# Refining an antibody against the bleomycin resistance protein

Our target was the bacterial bleomycin resistance protein: MLGAINHIAICVANLKKSDEFWKPLMDFLGYERTLNSEAISVWESKSTGSATNFWQAKEDHEYKYYAPGLHHIAFNAEQKSEVDDFFNLLQKVGAQVLDTPAKYDHYEPDYYAVYFKDINGFKIELAYTPSAVVNGPKK

The starting antibody Fv, numbered sequentially along each chain (H: for heavy, L: for light, no prefix for the target), was: VH: QVQLQESGPGLVKPSQTLSLTCTVSGYSISGLYYWNWIRQHPGKGLEWIGYIDSDGDTNYNPSLKSRVTISRDTSKNQFSLKLSSVTAADTAVYYCARLFDDLSYWGQGTLVTVSS VL: DVVMTQSPLSLPVTLGQPASISCRSSQSLKHKYGEWLIEWFQQRPGQSPRLLIYGLSNRASGVPDRFSGSGSGTDFTLKISRVEAEDVGVYYCYQDLNGLKTFGQGTKLEIK

In silico complex, binder last:
Amino acid sequence: MLGAINHIAICVANLKKSDEFWKPLMDFLGYERTLNSEAISVWESKSTGSATNFWQAKEDHEYKYYAPGLHHIAFNAEQKSEVDDFFNLLQKVGAQVLDTPAKYDHYEPDYYAVYFKDINGFKIELAYTPSAVVNGPKK
Amino acid sequence: QVQLQESGPGLVKPSQTLSLTCTVSGYSISGLYYWNWIRQHPGKGLEWIGYIDSDGDTNYNPSLKSRVTISRDTSKNQFSLKLSSVTAADTAVYYCARLFDDLSYWGQGTLVTVSS
Amino acid sequence: DVVMTQSPLSLPVTLGQPASISCRSSQSLKHKYGEWLIEWFQQRPGQSPRLLIYGLSNRASGVPDRFSGSGSGTDFTLKISRVEAEDVGVYYCYQDLNGLKTFGQGTKLEIK
């Protein structure tokens, strides 16, 4: 599909620790690790073929939320139950939950999401959005 | 500035254990990266021996794995190589190195001779 | 294990002339979303190795632009456009796929 995100590449502070943190989450999200080196870890989606890449940062400085750069990343959920199940996984692995599963009807009716902070301080979302679940092009 | 320096005996008798230490300055070995041992036989090429990472986990060259132990002392910022049951075939210049793209650094190397 | 095979093993070159060193890997060193996992090291006589090229074609800091790296999946080339006297030494290709590190056999460059 023209314009779909092919992949996202994110610099992380400690690749080994970031990859360990993300592995159970990526497994839940349907990703498979297809490369693991000292410089990069690549996770490819089994359902879409898109990828999330973690790159080892070469500079030792702090990620700054609301500075120019990453604000957050949202992964897709096909059902509300997947958001709830992911929340249970987040608690099991001890991730910092920012907002527990809730509706956000002011974004879109029946929008349902959970937010957490990863080991690097990145804001991450898993969202069920009814309009995104409707398969195929919108127009 | 990151610097690595090998130290240890230059002469080891056959069947004994070769023991070398790498002292690192300018970066903590428990911070990041992989801390490697590499050797070079006289007139021959480079052979990777193994590494110890910032968490103390190790990985070894399969051809040497049965004889290699790499360990660390984080209080001294040092990591060490032990190679057991040495023979004359283990005579080489031994290097310690951090290998990570343009952030790679090598020690000066130390010759270890295995001779009776 | 990934095997790295260099040719030639000995390379006599006239000053000012180009030089070319080949390296072949037993597995692809390219990942569709990652950088190339091929590097080149130079070892001058009596010195420790130093990095020349990483990620297929990126020159390390302080490496003259007469050095260049290129290649495809399993076949790689280091080129020196005009050999200078300080280029004498042994050149190694290197790979770091899956955490097991291997070097090629080395190519000894000499001025004839």
């Amino acid at each position: 599909m023209l314009g779909a995100i092919n992949h996202i590449a994110i610099c992380v502070a400690n690749l080994k620790k970031s990859d360990e943190f993300w592995k159970p989450l990526m497994d839940f999200l349907g990703y498979e690790r297809t490369l693991n080196s000292e410089a990069i870890s690549v996770w490819e989606s089994k359902s879409t073929g898109s990828a999330t890449n973690f790159w080892q940062a070469k500079e030792d400085h702090e990620y700054k939320y609301y500075a120019p750069g990453l604000h957050h990343i949202a992964f897709n959920a096909e059902q509300k139950s997947e958001v709830d199940d992911f929340f249970n996984l987040l608690q099991k692995v001890g991730a910092q939950v920012l907002d527990t599963p809730a509706k956000y009807d002011h974004y879109e009716p029946d929008y349902y999401a959970v937010y957490f902070k990863d080991i690097n301080g990145f804001k991450i979302e898993l969202a069920y959005t009814p309009s995104a679940v409707v398969n195929g092009p919108k127009k | 500035q990151v610097q690595l320096q090998e130290s240890g005996p230059g002469l080891v008798k056959p069947s004994q254990t070769l023991s070398l230490t790498c002292t690192v300055s300018g970066y903590s070995i428990s911070g990041l990266y992989y801390w490697n041992w590499i050797r070079q036989h006289p007139g021959k090429g480079l052979e990777w021996i193994g590494y110890i990472d910032s968490d103390g986990d190790t990985n070894y060259n399969p051809s040497l794995k049965s004889r290699v132990t790499i360990s660390r002392d984080t209080s001294k910022n040092q990591f060490s190589l032990k190679l057991s049951s040495v023979t004359a075939a283990d005579t080489a210049v031994y290097y310690c190195a951090r290998l990570f793209d343009d952030l790679s650094y090598w020690g000066q190397g130390t010759l270890v001779t295995v001779s009776s | 294990d990934v095997v790295m095979t260099q040719s030639p093993l000995s390379l006599p070159v006239t000053l000012g002339q180009p030089a070319s060193i080949s390296c072949r890997s037993s597995q692809s060193l390219k990942h569709k979303y990652g950088e190339w996992l091929i590097e080149w090291f130079q070892q001058r006589p009596g010195q420790s190795p130093r990095l020349l090229i990483y990620g297929l074609s990126n020159r390390a800091s302080g490496v003259p632009d007469r050095f260049s790296g290129s290649g495809s999946g399993t076949d790689f080339t280091l080129k020196i456009s005009r050999v200078e006297a300080e280029d004498v030494g042994v050149y190694y290709c290197y790979q770091d796929l899956n955490g097991l590190k291997t070097f090629g056999q080395g190519t000894k460059l000499e001025i004839k």

Every structure and binding outcome here was computed, and none was measured.

## 1. H:F100->L / L:H31->G

It was through H:F100->L / L:H31->G that the binder was first modified, and its predicted affinity held about steady. In CDR-H3, phenylalanine had lain against E38, A39, Q56 and K58, whereas leucine reached only A39. In CDR-L1, glycine gave up histidine's hydrogen bond to T34 and most of its packing. New contacts from L:E35 to I40, V42 and N53 may have compensated. The starting antibody remained our working design.

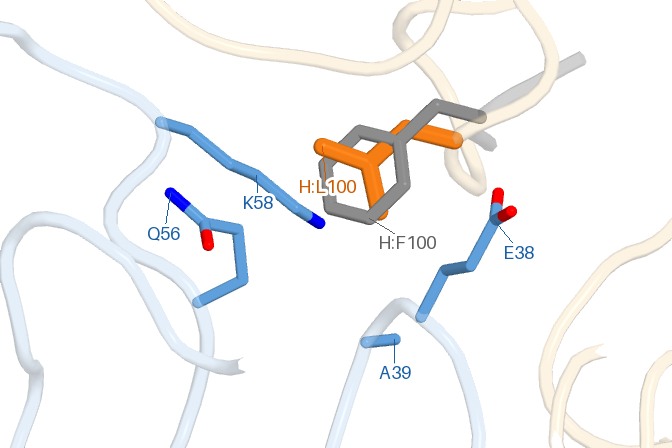
H:F100->L, with the old side chain gray, the new one orange, and target residues E38, A39, Q56 and K58 blue. Only one of the repeated predictions is pictured each time, with dashes for its possible hydrogen bonds; the description keeps to bonds found in a majority of the models.

## 2. H:Y34->H / H:F100->L

Candidate H:Y34->H / H:F100->L, modelled against the target, showed a gain in affinity. Tyrosine in CDR-H1 had simply rested against E38; histidine added hydrogen bonds to it through both backbone and side chain. Leucine covered E38 and A39, while L:L37 settled against L35 and S37. Giving the glutamate a polar partner plausibly helped, although neither replacement was tested alone. Both entered the working design.

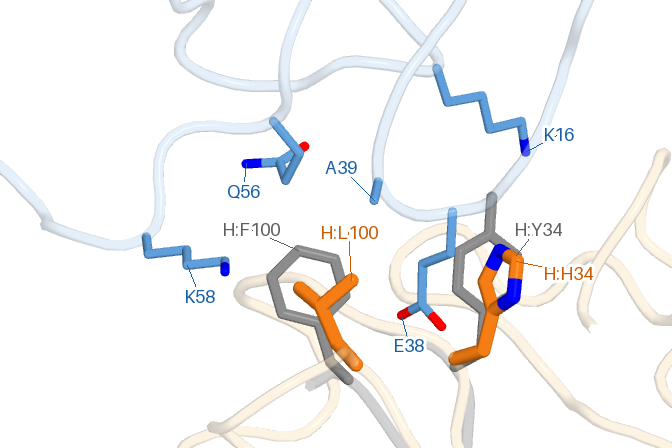
H:Y34->H / H:F100->L near E38, A39, Q56 and K58.

## 3. H:L100->K / L:Y33->R

Carrying H:L100->K / L:Y33->R, the antibody was predicted to bind far more weakly than the working design. Leucine had covered E38 and A39, and the CDR-L1 tyrosine had spread over H7, V42, E44 and their neighbours. The candidate could not be placed reliably. Despite the nearby glutamates, flexible positive side chains may have been poor substitutes for that packing.

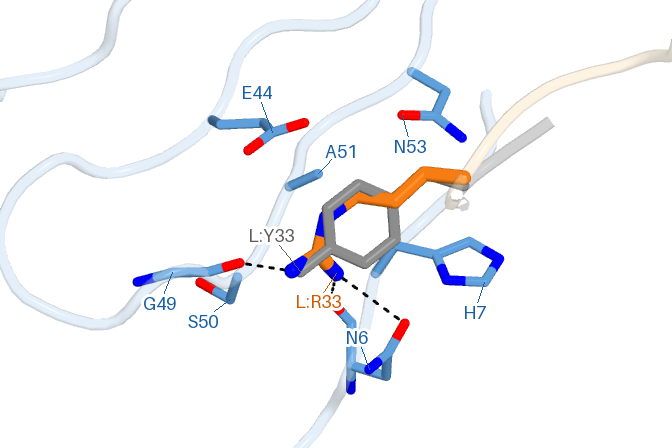
L:Y33->R near H7, E44, G49 and A51.

## 4. H:L32->Q

Consider H:L32->Q. Relative to the working design, computed affinity was raised. This CDR-H1 leucine had leaned on N14 and Q56. Glutamine stayed against N14 and hydrogen-bonded to the backbone of A13, while H:Y27 gained a hydrogen bond to D60. An amide probably suited this polar loop better than a hydrocarbon, and the replacement was carried forward.

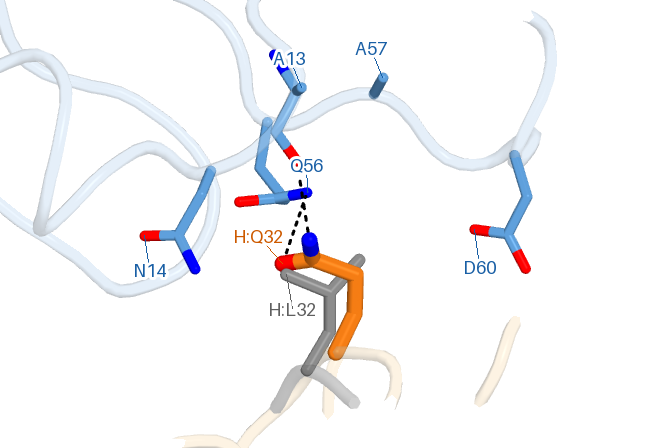
H:L32->Q with A13, N14, Q56 and D60.

## 5. H:G31->S / L:Y33->F

With H:G31->S / L:Y33->F, predicted affinity stayed roughly level. Position H:31 made no lasting contact either way. Phenylalanine, lacking the hydroxyl, lost the hydrogen bond to G49's backbone, but kept much of the ring packing and bonded to N53 through its own backbone. The hydroxyl therefore seemed dispensable. Neither replacement was adopted here.

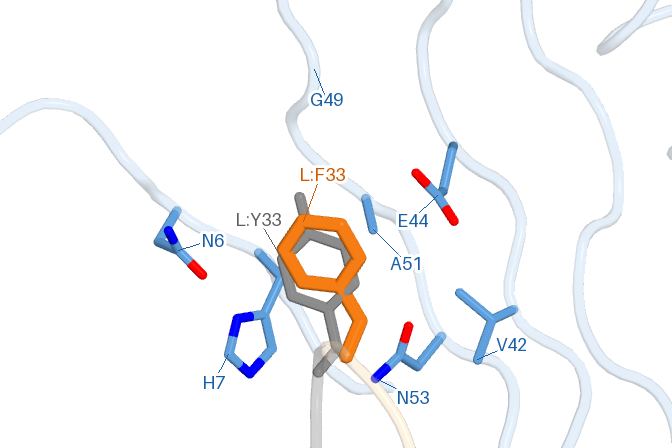
L:Y33->F with H7, V42, G49 and N53.

## 6. H:D101->T / L:D96->Y

Candidate H:D101->T / L:D96->Y showed a large loss in modelled affinity. H:D101 had formed a salt bridge with K58, which neutral threonine could not reproduce. In CDR-L3, L:D96 had sat near the like-charged E38, yet also hydrogen-bonded to its backbone. No trustworthy structure emerged, so lost charge pairing and tyrosine's bulk remained only possible causes.

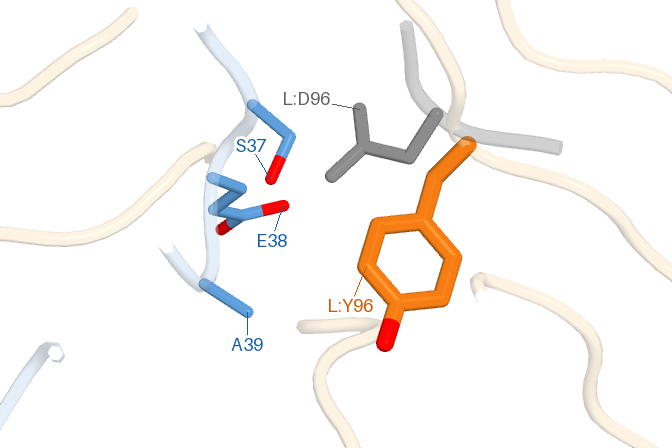
L:D96->Y beside S37, E38 and A39.

## 7. H:D102->S / L:E35->R

Bearing H:D102->S / L:E35->R, the antibody was expected to be a much weaker binder. Serine removed another CDR-H3 charge that had paired with K58, and arginine reversed the charge of a CDR-L1 residue resting on W55. Either could have hurt, but the complex was too uncertain to tell us which.

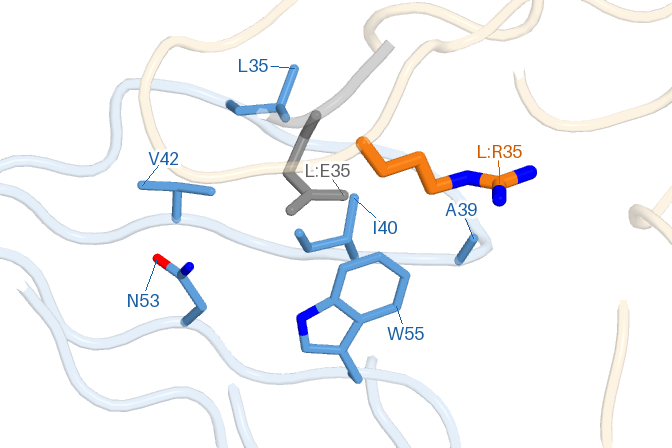
L:E35->R near I40, V42, N53 and W55.

## 8. H:H34->Y / L:H31->Q

Take H:H34->Y / L:H31->Q. Predicted affinity was sharply lowered. H:H34 had hydrogen-bonded to E38, and L:H31 to T34 and E44 while lying against L35 and V42. No dependable binding arrangement was found. Since the first candidate had tolerated having neither histidine, their lost contacts did not fully explain the drop.

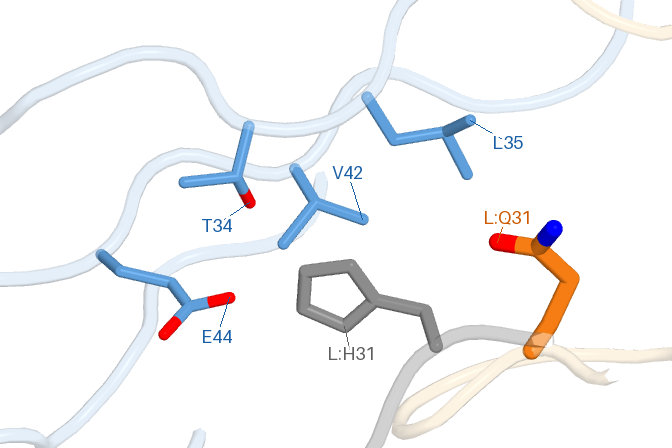
L:H31->Q with T34, L35, V42 and E44.

## 9. H:D53->Y / L:L97->I

The binder was next modified through H:D53->Y / L:L97->I, and its computed affinity fell steeply. In CDR-H2, tyrosine touched K16 and hydrogen-bonded to N14, but the salt bridge to K16 was gone. So were the links from H:D55 to K17 and H:Y27 to D60. Position L:97 only grazed the target before and after, making the lost charge pairs the likelier cause.

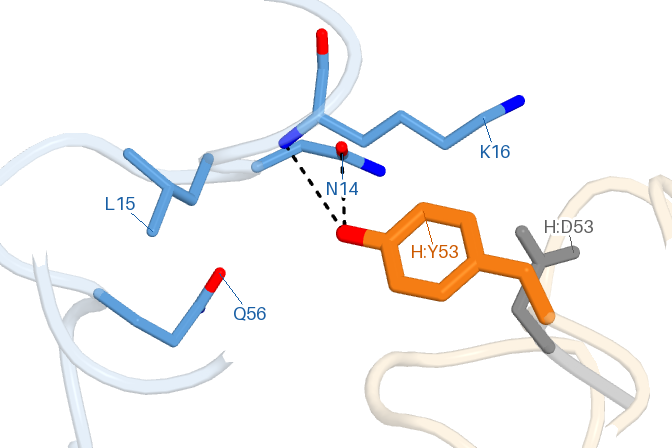
H:D53->Y beside N14, L15 and K16.

## 10. L:G34->I

Candidate L:G34->I gave a loss in predicted affinity. This CDR-L1 glycine had made no persistent contact, whereas isoleucine reached L35, I40 and W55. However, L:E35 came away from W55, and L:L37 from S37. A branched side chain may have distorted a loop that relied on glycine's flexibility, outweighing the added hydrophobic packing.

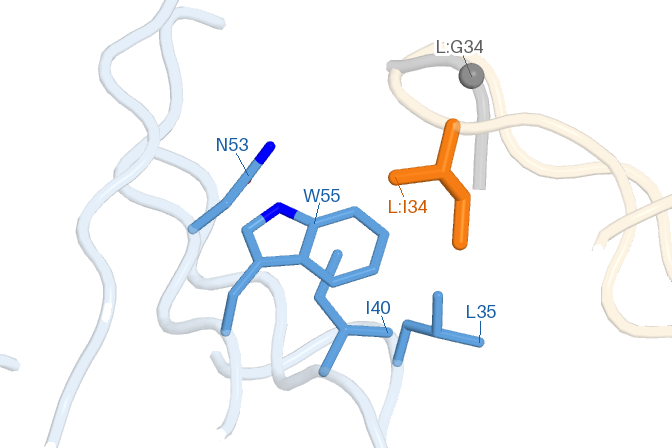
L:G34->I with L35, I40 and W55.

## 11. H:L100->F / H:D101->G

Carrying H:L100->F / H:D101->G, the binder was modelled as far weaker than the working design. Phenylalanine regained Q56 and K58, but glycine surrendered both the salt bridge and the packing with K58. Hydrogen bonds from H:Y27 to D60 and L:H31 to E44 also vanished. Broader aromatic contact apparently could not make up for the aspartate.

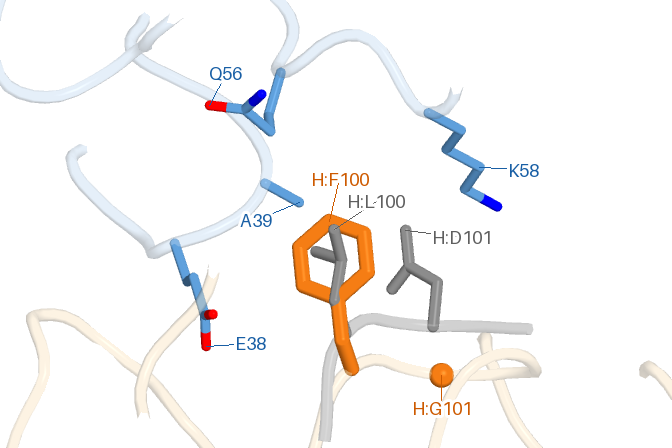
H:L100->F / H:D101->G with E38, A39, Q56 and K58.

## 12. L:L29->F / L:Y33->F

Now consider L:L29->F / L:Y33->F. Predicted affinity rose above that of the working design. Position L:29 never held the target, and the ring at L:33 narrowed its footprint to H7 and V42. Meanwhile L:W36 came onto I40 and W55 as L:E35 left W55.

CDR-L1 may have rearranged to offer that hydrophobic patch a better partner. L:Y33->F had appeared in the neutral fifth candidate, suggesting a role for L:F29 without isolating it. Both replacements were carried forward.

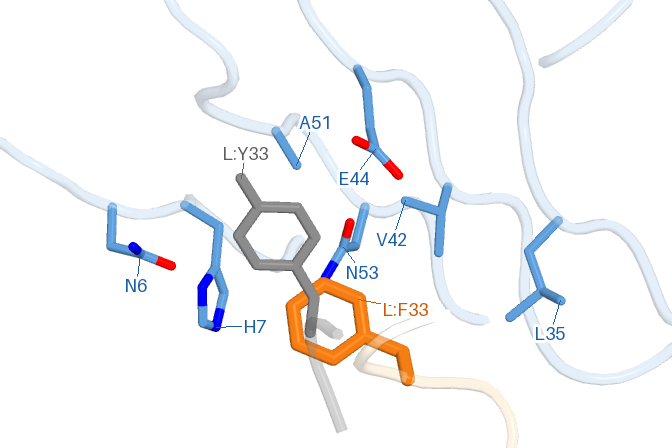
L:Y33->F near H7, L35, V42 and E44.

## 13. L:D96->T / L:N98->Q

When L:D96->T / L:N98->Q was introduced, computed affinity dropped a long way. Threonine merely brushed N36 and S37, without aspartate's hydrogen bond to the E38 backbone, and L:L37 left L35. Glutamine preserved the backbone pairing with N36. The fit of L:D96 seemed to matter more than its repulsion from E38, although glutamine could have contributed to the loss.

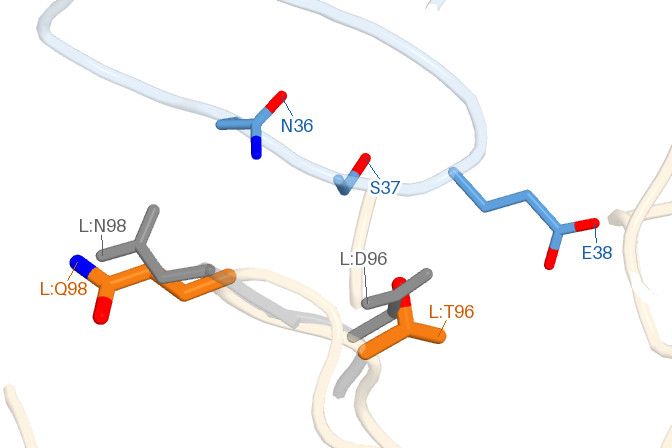
L:D96->T / L:N98->Q beside N36, S37 and E38.

## 14. H:S30->T

Candidate H:S30->T showed essentially no change in modelled affinity. Neither side chain at this CDR-H1 position engaged the target consistently, so the extra methyl group presumably had little to act on. The working design kept serine.

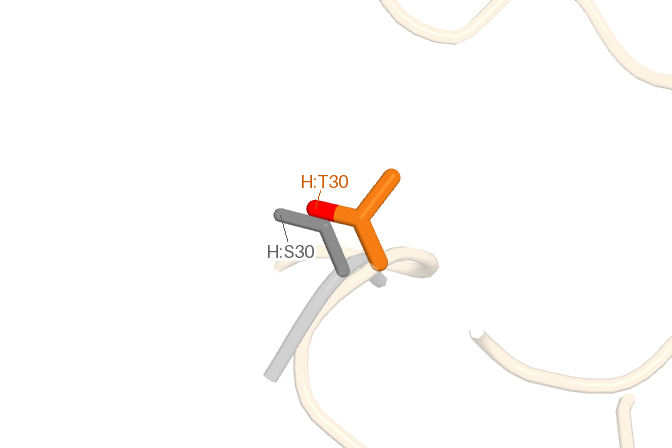
H:S30->T, with no target residue close enough to draw.

## 15. H:D55->R

With H:D55->R, the antibody was predicted to bind more weakly. This CDR-H2 aspartate had bridged to K16 and K17 on a target helix. Arginine found a salt bridge with E20 instead, but that probably did not repay abandoning the lysines and placing a positive charge near them.

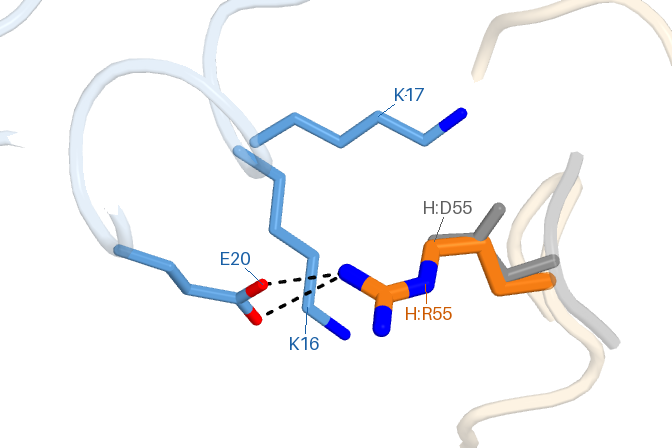
H:D55->R with K16, K17 and E20.

## 16. H:L100->F / H:D102->W

Turn to H:L100->F / H:D102->W. Relative to the working design, expected affinity was lowered. Both rings lay against K58, but the salt bridge from H:102 was lost, and H:Q32 traded A13 and N14 for Q56. Again, packing around the lysine seemed a poor exchange for pairing with its charge.

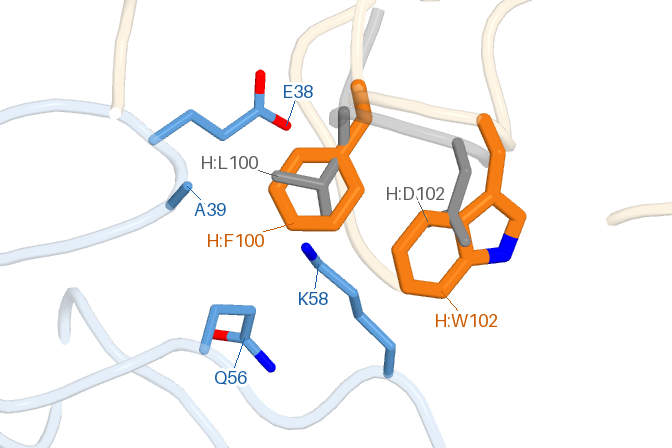
H:L100->F / H:D102->W near E38, A39, Q56 and K58.

## 17. H:D55->S / H:D102->L

It was through H:D55->S / H:D102->L that this candidate differed, and its predicted affinity fell heavily. H:D55 had paired with K16 and K17, and H:D102 with K58; neither neutral successor kept hold of the target. Weakening both charged patches together plausibly explained the size of the loss.

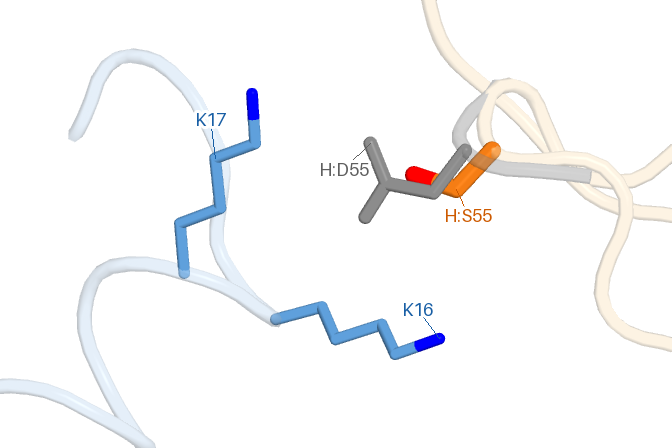
H:D55->S beside K16 and K17.

## What the target asked of a binder

The best design was candidate 12, carrying H:L32->Q / H:Y34->H / H:F100->L / L:L29->F / L:Y33->F. It was predicted to bind far better than the start, with moderate confidence in its interface.

Its sequence was: VH: QVQLQESGPGLVKPSQTLSLTCTVSGYSISGQYHWNWIRQHPGKGLEWIGYIDSDGDTNYNPSLKSRVTISRDTSKNQFSLKLSSVTAADTAVYYCARLLDDLSYWGQGTLVTVSS VL: DVVMTQSPLSLPVTLGQPASISCRSSQSFKHKFGEWLIEWFQQRPGQSPRLLIYGLSNRASGVPDRFSGSGSGTDFTLKISRVEAEDVGVYYCYQDLNGLKTFGQGTKLEIK

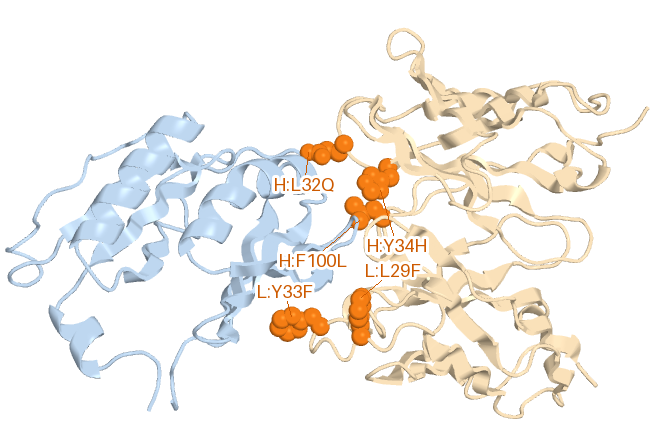
The final complex, with the target pale blue, the binder pale orange and side chains changed from the start as orange spheres.

So what did the predictions favor? First, they favored acids facing the target's lysines: H:D53, H:D55 and H:D57 at the K16 and K17 patch, and H:D101 and H:D102 at K58.

Second, they favored polar partners for the target's loops. H:Q32 met A13 and N14, while H:H34, L:D96 and the positive L:K101 surrounded E38, with the hydrophobic H:L100 alongside.

Third, they favored rings across the target's strands: L:H31 hydrogen-bonding to T34 and E44, L:F33 on H7 and V42, and L:W36 on I40 and W55, with glycine retained at L:34.

Candidates fared worse when they removed interface aspartates, introduced positive side chains or put bulk in place of that glycine, though many of these replacements were tested only in pairs. New contacts were favored when the existing charge pairs survived.